The target is a polyketide cyclase/dehydrase/lipid transport protein from Nocardia.

Target sequence: MTQVRSSVSRLVNAPRAEVWAAVSDPGRMAEWIATHDHWIGHTPRSLEAGAKVRAQVTMFSMVGTIEMTVADCRAPKTLQLTGVGIAGTHLTYTLTLSSEDTAESLVTLETCLGGAALRDADAAIIERATTMEAKRSLRRLADGFAVAPRP

Starting minibinder sequence: SLENLSEEQQIFMVKAMLSALKIKARVLFEEGNHKEVKEEIESVRKRLEKLGNKEAIKMFKKIKAEIEEKMRKQ

This is the structural model for those sequences.
């Protein structure tokens, strides 16, 4: 079974509690998750462990539906979603926040994609695209906390 | 979107899109959804024709042929 794993980290200029409030709010996911289009059905009010969610996403420039379960939600540190993604691939997102100091947070997004339909020949291209999408997401998240533009 | 990228960036994203198409086609075909395989191929074709990138269209035709060949062998 072929698996693709990606890990991307970014410093965000905000305390961990503020970053956690943003990333754990289902209503704000379209603001920063590069692949998220919208929730299907009920928009969840919170992402507590055991919650089930459905979303329309655009991954690798292809639109699809994913179904995810919140596997872990430990405020203000960890959010993990697992489920079935585009084309029946298994998908795990793990978001981890650590404090660098009182004003900055290190945000790490780990993505795992797998499944019988994912072949070794596709793995390198899919891994790079996954990494690019994750970097875009963390850049959007960090931009939400940026101060006024500097010269 | 793909239109706002440099030609090199467009080609990379098209490679990722075509890899995802191959994966999706494999699953749909194994499920017996042959009509949906053809629909997915057509959807990608339309998007790449709007993009107007000649190399992307060449890559698409190769991937389409690969998918169709595998469907015939099964």

Every structure and every verdict on binding here comes from computation rather than measurement.

Do the binder mutations I23K and V27N give the target a stronger predicted partner than the starting design, our first template? No, a weaker one. Both put polar side chains in place of hydrophobic ones on helix 1. Neither design can be placed reliably on the target, so contacts cannot explain the decline.

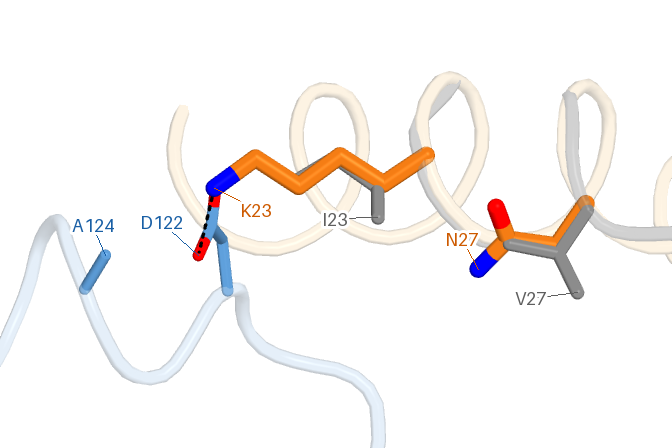
I23K and V27N near target D122 and A124, with the old binder overlaid on the new pose, old side chains in gray, new ones in orange and target residues in blue. The close-ups each come from a single predicted structure, whose polar contacts are dashed; some don't hold up in repeat predictions, and the text doesn't count them.

What consequence does K24N have for predicted binding? Binding becomes weaker. A long, positive side chain on helix 1 gives way to a short, neutral amide. The binder's placement is uncertain before and after, so no particular interaction can be blamed.

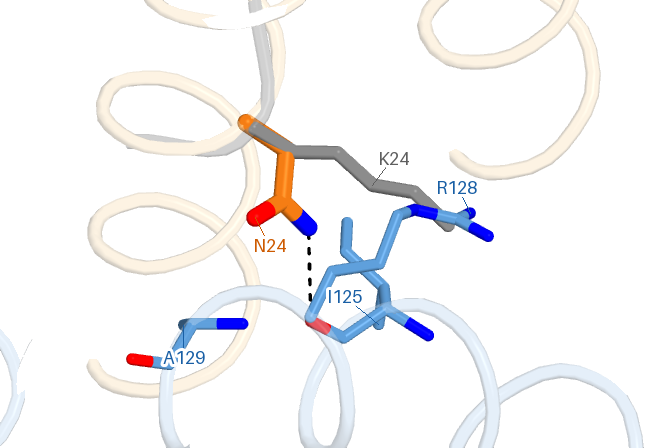
K24N near target I125, R128 and A129, with the old binder overlaid on the new pose.

Do L2F and A16S compromise predicted binding? Yes, they do. The first adds an aromatic ring to the binder's opening loop, and the second adds a hydroxyl to helix 1. With no dependable pose, their effects cannot be traced.

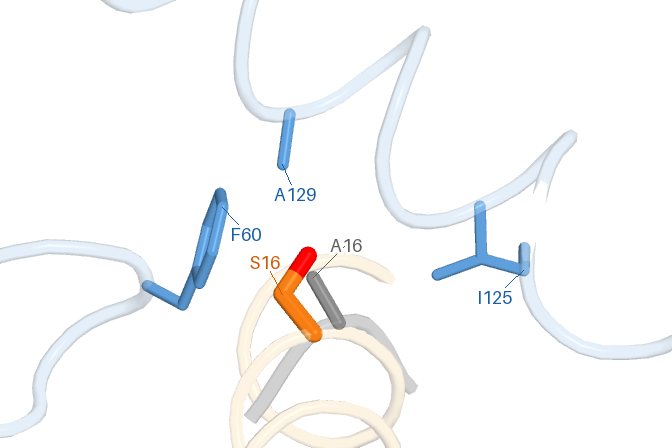
A16S with target F60, I125 and A129.

How do F12Q and A20P change predicted binding? They erode it. Helix 1 loses an aromatic ring and gains a proline, which lacks the backbone NH that a helix needs for hydrogen bonding. A disturbed helix is a plausible cause, but the mutations come together and the pose remains unresolved.

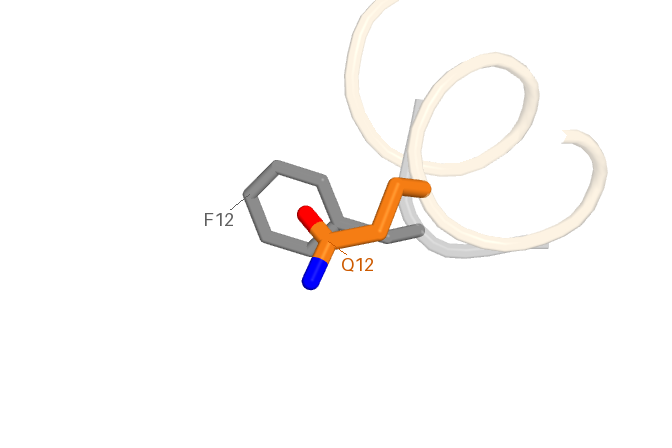
F12Q, with the old binder overlaid on the new pose and no target residue close enough to draw.

Do M17I and I23K strengthen, weaken or preserve binding, by the best estimate? They weaken it. On helix 1, a flexible methionine becomes a branched isoleucine, and position 23 again takes a charge. Both designs carrying I23K fare worse, but each has a second mutation and neither docks convincingly.

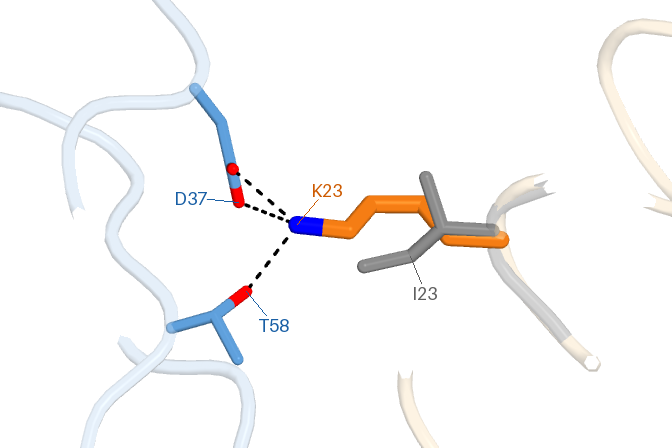
I23K near target D37 and T58, with the old binder overlaid on the new pose.

Does M71R give the target a stronger predicted partner than the template? Yes, a far stronger one, and this design becomes the template. The binder now has a credible pose, yet R71, on helix 3, makes no lasting contact with the target. Contacts therefore do not explain the gain, which may be an indirect effect on the binder's fold or surface charge. In this pose, helix 1 supplies most of the interface.

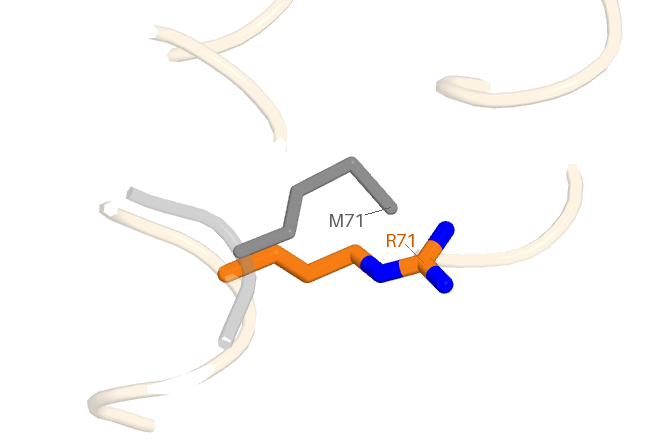
M71R, with no target residue close enough to draw.

What consequence do N4S and V27A have for modelled binding? Binding becomes weaker. Loop position 4 has no stable target contact with either residue. V27 only grazes the target's A87 and A117, whereas A27 settles against A87, and binder R26 gains a salt bridge to the target's D120. However, binder S19 and K22 lose their hold on the target's D122, so the shift may cost more than it returns.

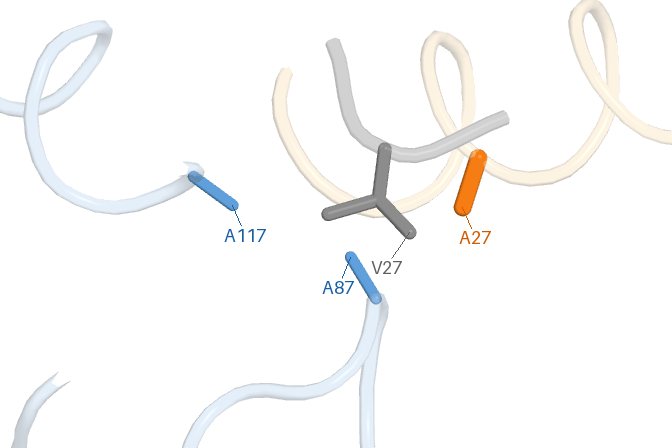
V27A with target A87 and A117.

Does S19I compromise predicted binding? Yes, severely. On helix 1, S19 hydrogen-bonds to the target's D122 and rests against D122 and I126. Isoleucine lies against the target's I125 and I126 but cannot make that hydrogen bond. Binder Q9, M13 and A20 gain packing, while K22 loses its salt bridge to the target's D122 and I23 leaves the target's L118. The larger, nonpolar side chain seems to reseat the helix unfavorably.

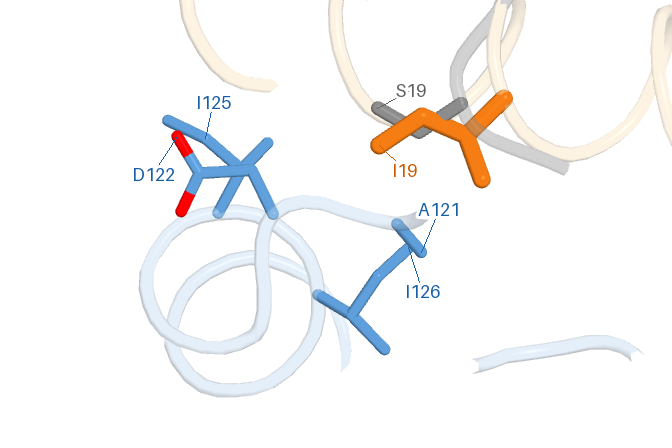
S19I with target A121, D122, I125 and I126.

How does V27L change predicted binding? It erodes it sharply. Valine lightly brushes the target's A87 and A117, and with leucine the binder no longer has a reliable pose. Both side chains are hydrophobic, so the likely issue is shape: this spot may lack room for leucine's longer reach.

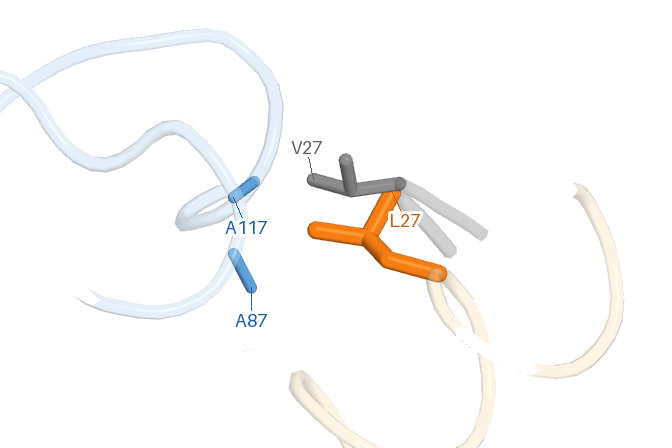
V27L with target A87 and A117.

Do L5M and S19I together strengthen, weaken or preserve binding? They weaken it, by this estimate. Binder L5 has no persistent target contact, and M5 just reaches the target's R136. I19 again trades the hydrogen bond to the target's D122 for contact with I125, and the K22 salt bridge again disappears. The drop is smaller than with S19I alone, so L5M may soften it, though so faint a contact hardly explains why.

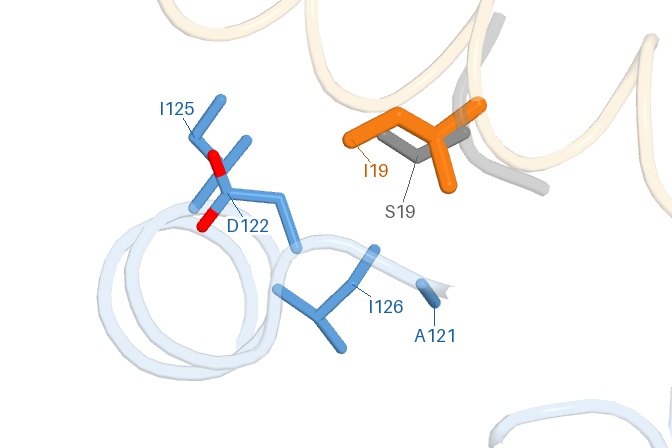
S19I with target A121, D122, I125 and I126.

Do I23A and R26N give the target a stronger predicted partner than the template? No, a weaker one. I23 nestles against the target's A87, A117 and L118, while alanine only skims A117, D120 and A121. R26 hydrogen-bonds to the target's A117 backbone and pairs with D122, despite lying against the like-charged R119. N26 offers just a hydrogen bond to the target's D120, and binder S19 and K22 also release D122. Lost packing and lost charge pairing could both contribute.

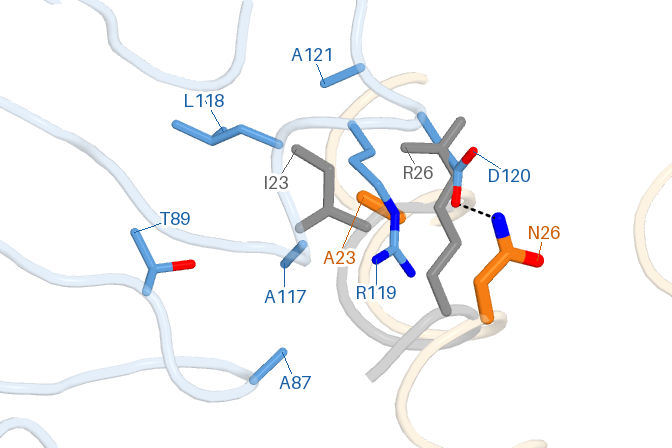
I23A and R26N with target A87, T89, A117, L118, R119, D120 and A121.

What consequence do S19F and R47S have for predicted binding? Binding becomes much weaker. In the template, S19 hydrogen-bonds to the target's D122, and R47 on helix 2 grazes the target's S61. The new design has no trustworthy pose. A bulky hydrophobic residue at 19 is suspect, given S19I, but R47S may share the blame.

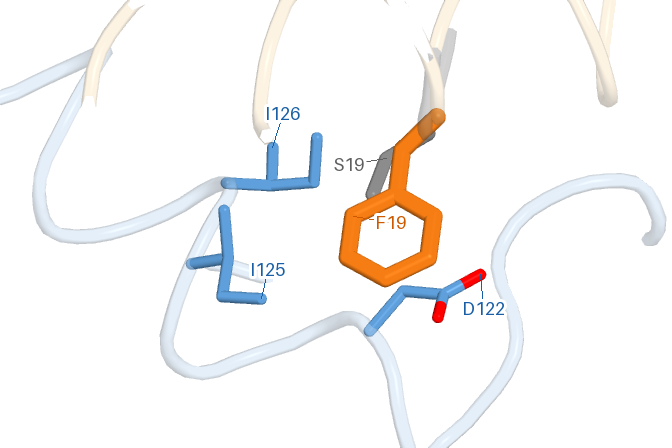
S19F with target D122, I125 and I126.

Do F12E and R26K compromise computed binding? Yes, binding is compromised. F12 covers a patch of target helix formed by I125, R128, A129 and M132. Glutamate exchanges that packing for a salt bridge to R128. K26 pairs with the target's D120 instead of D122, which binder S19 and K22 also let go, while binder Q9 gains contact with the target's M132. The new charge pairs apparently do not repay these losses.

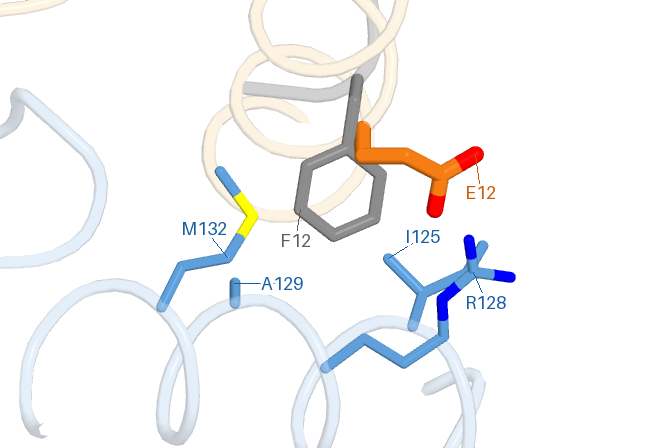
F12E with target I125, R128, A129 and M132.

How does M13A change predicted binding? It erodes it greatly. M13, on helix 1, lies against the target's M132, and with alanine there the pose becomes uncertain. This mutation comes alone, which suggests that methionine's long, pliable, nonpolar side chain is an anchor that a methyl group cannot replace.

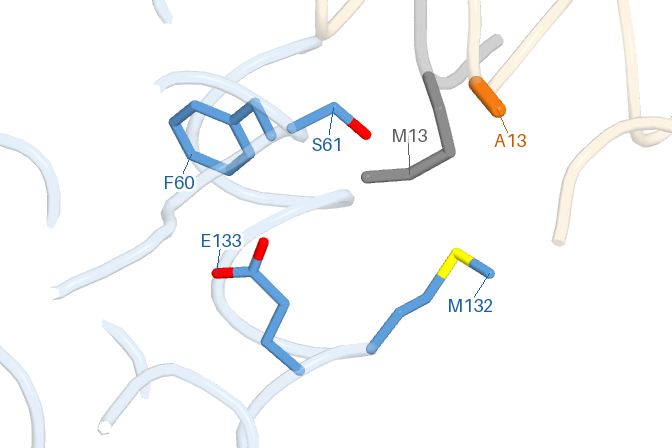
M13A with target F60, S61, M132 and E133.

Does F12G strengthen, weaken or preserve binding? It weakens it, by this estimate. Without the ring, packing against the target's I125, R128, A129 and M132 shrinks to a faint touch on I125, although binder M13 gains contact with A129. The patch seems to need a side chain over it, and glycine may also loosen the helix.

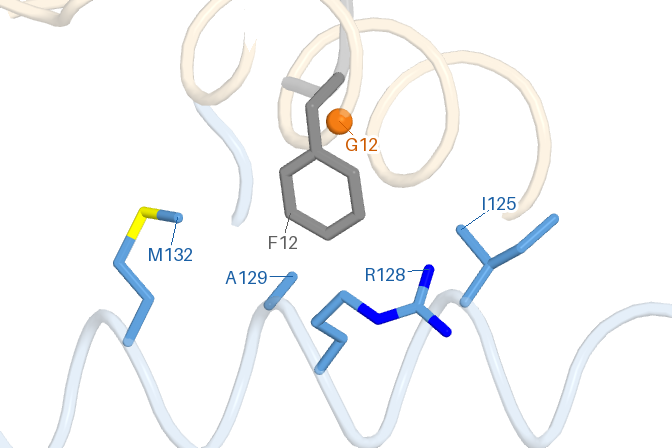
F12G with target I125, R128, A129 and M132.

Do L2P and F12W give the target a stronger predicted partner than the template? No, a far weaker one. Binder L2 rests on the target's S61 and F12 on the patch around the target's A129, but after these mutations the binder cannot be placed with confidence. Tryptophan may be too large, or proline may misdirect the opening loop. This round cannot separate the two.

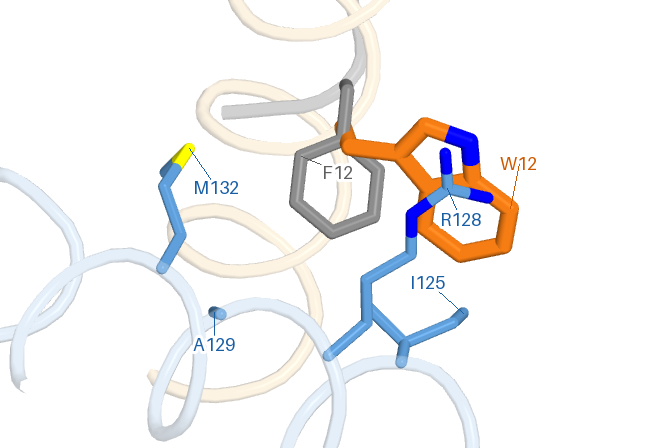
F12W with target I125, R128, A129 and M132.

What consequence does K22S have for predicted binding? Binding becomes weaker. K22 reaches from helix 1 to form a salt bridge with the target's D122. Serine is short and uncharged, and keeps no regular contact with the target. With nothing gained in exchange, the missing charge pair is the likely cause.

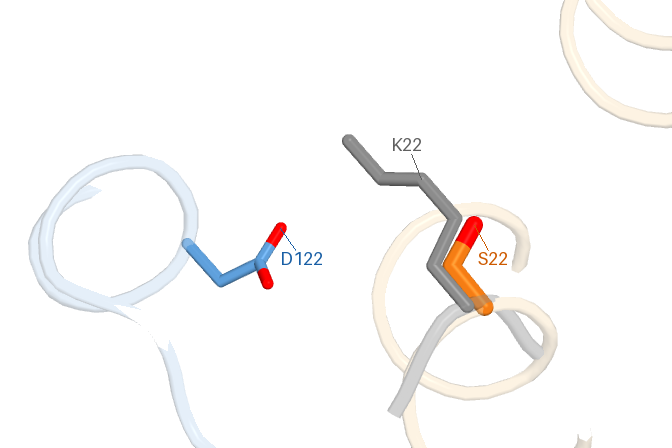
K22S with target D122.

Do F12I and R47K compromise predicted binding? They don't; they strengthen it greatly, and both join M71R in the new template. I12 keeps phenylalanine's contacts with the target's R128, A129 and M132 but leaves I125. K47 hydrogen-bonds to the backbone of the target's S61, which R47 merely grazed. Binder L5 and Q9 now meet the target's M132, and binder E8 forms a salt bridge with R128. A more compact hydrophobic residue at 12 may let this end of the binder sit closer, though neither mutation can be credited alone. Binder S19 and K22 lose their contacts with the target's D122, so those appear dispensable when enough is gained elsewhere.

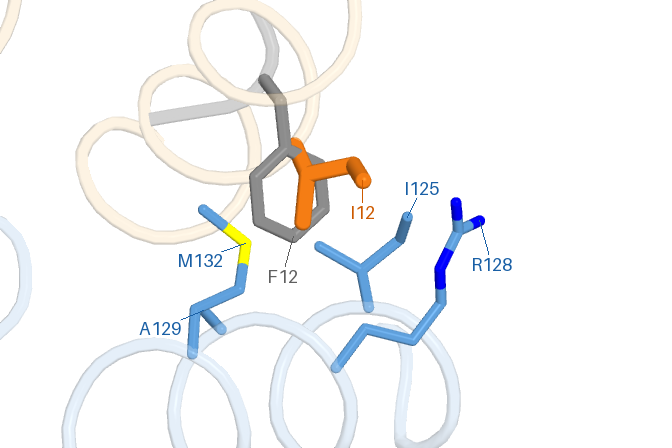
F12I with target I125, R128, A129 and M132.

How do the binder mutations K61L and K62A change predicted binding? They leave it about as it is, and the template stays. Both positions are on helix 3 and have no sustained target contact before or after, which probably explains why removing their positive charges matters so little.

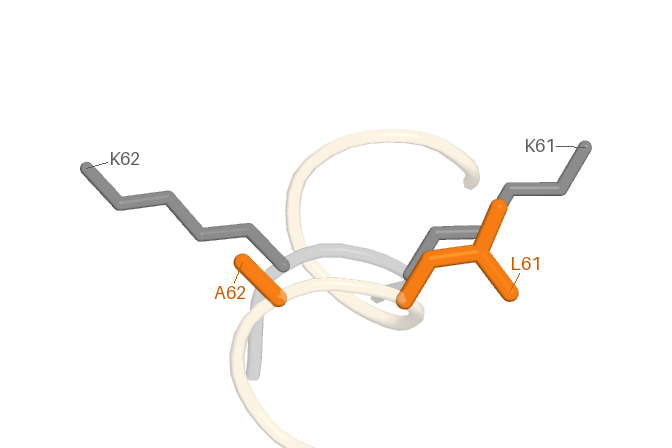
K61L and K62A, with no target residue close enough to draw.

The best design overall carries F12I, R47K and M71R. It has a confidently modelled interface and is predicted to bind far better than the starting design.

Final sequence: SLENLSEEQQIIMVKAMLSALKIKARVLFEEGNHKEVKEEIESVRKKLEKLGNKEAIKMFKKIKAEIEEKRRKQ

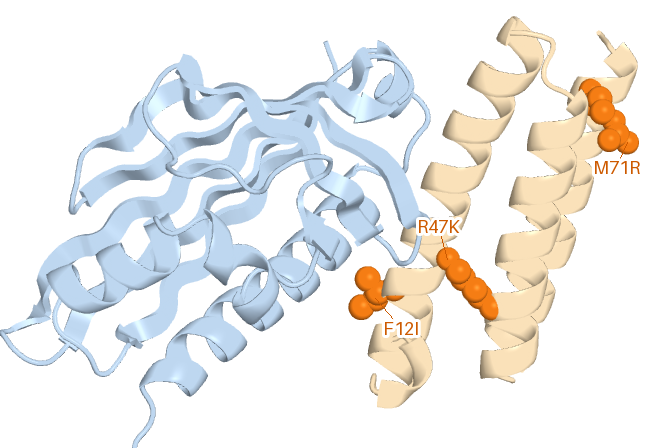
The whole final complex, with the target in pale blue, the binder in pale orange and side chains that differ from the start as orange spheres.

For this target, the predictions favor a binder helix that lays nonpolar side chains along the target's I125, R128, A129 and M132 and across its F60 to M62. Position 12 does best with a medium-sized hydrophobic residue, isoleucine in the company of K47, and position 13 with a long one such as methionine. Around them, binder L5 and Q9 meet the target's M132, K15 meets I125, and A16, M17 and L21 cover the stretch from F60 to M62. Farther along, binder I23, K24 and V27 rest on the target's A117, I86 and A87, respectively. Polar contacts complete the site, with binder E8 pairing with the target's R128 and K47 bonding to the S61 backbone beside binder L2. Arginine is favored at binder position 71, for reasons the contacts do not reveal.

The predictions argue against stripping the side chain from binder position 12 or 13, putting a bulky hydrophobic residue at 19, or lengthening V27 to leucine. They also discourage giving up hydrophobic packing for a charge pair, and dropping the contacts with the target's D122 unless the binder gains a better hold elsewhere.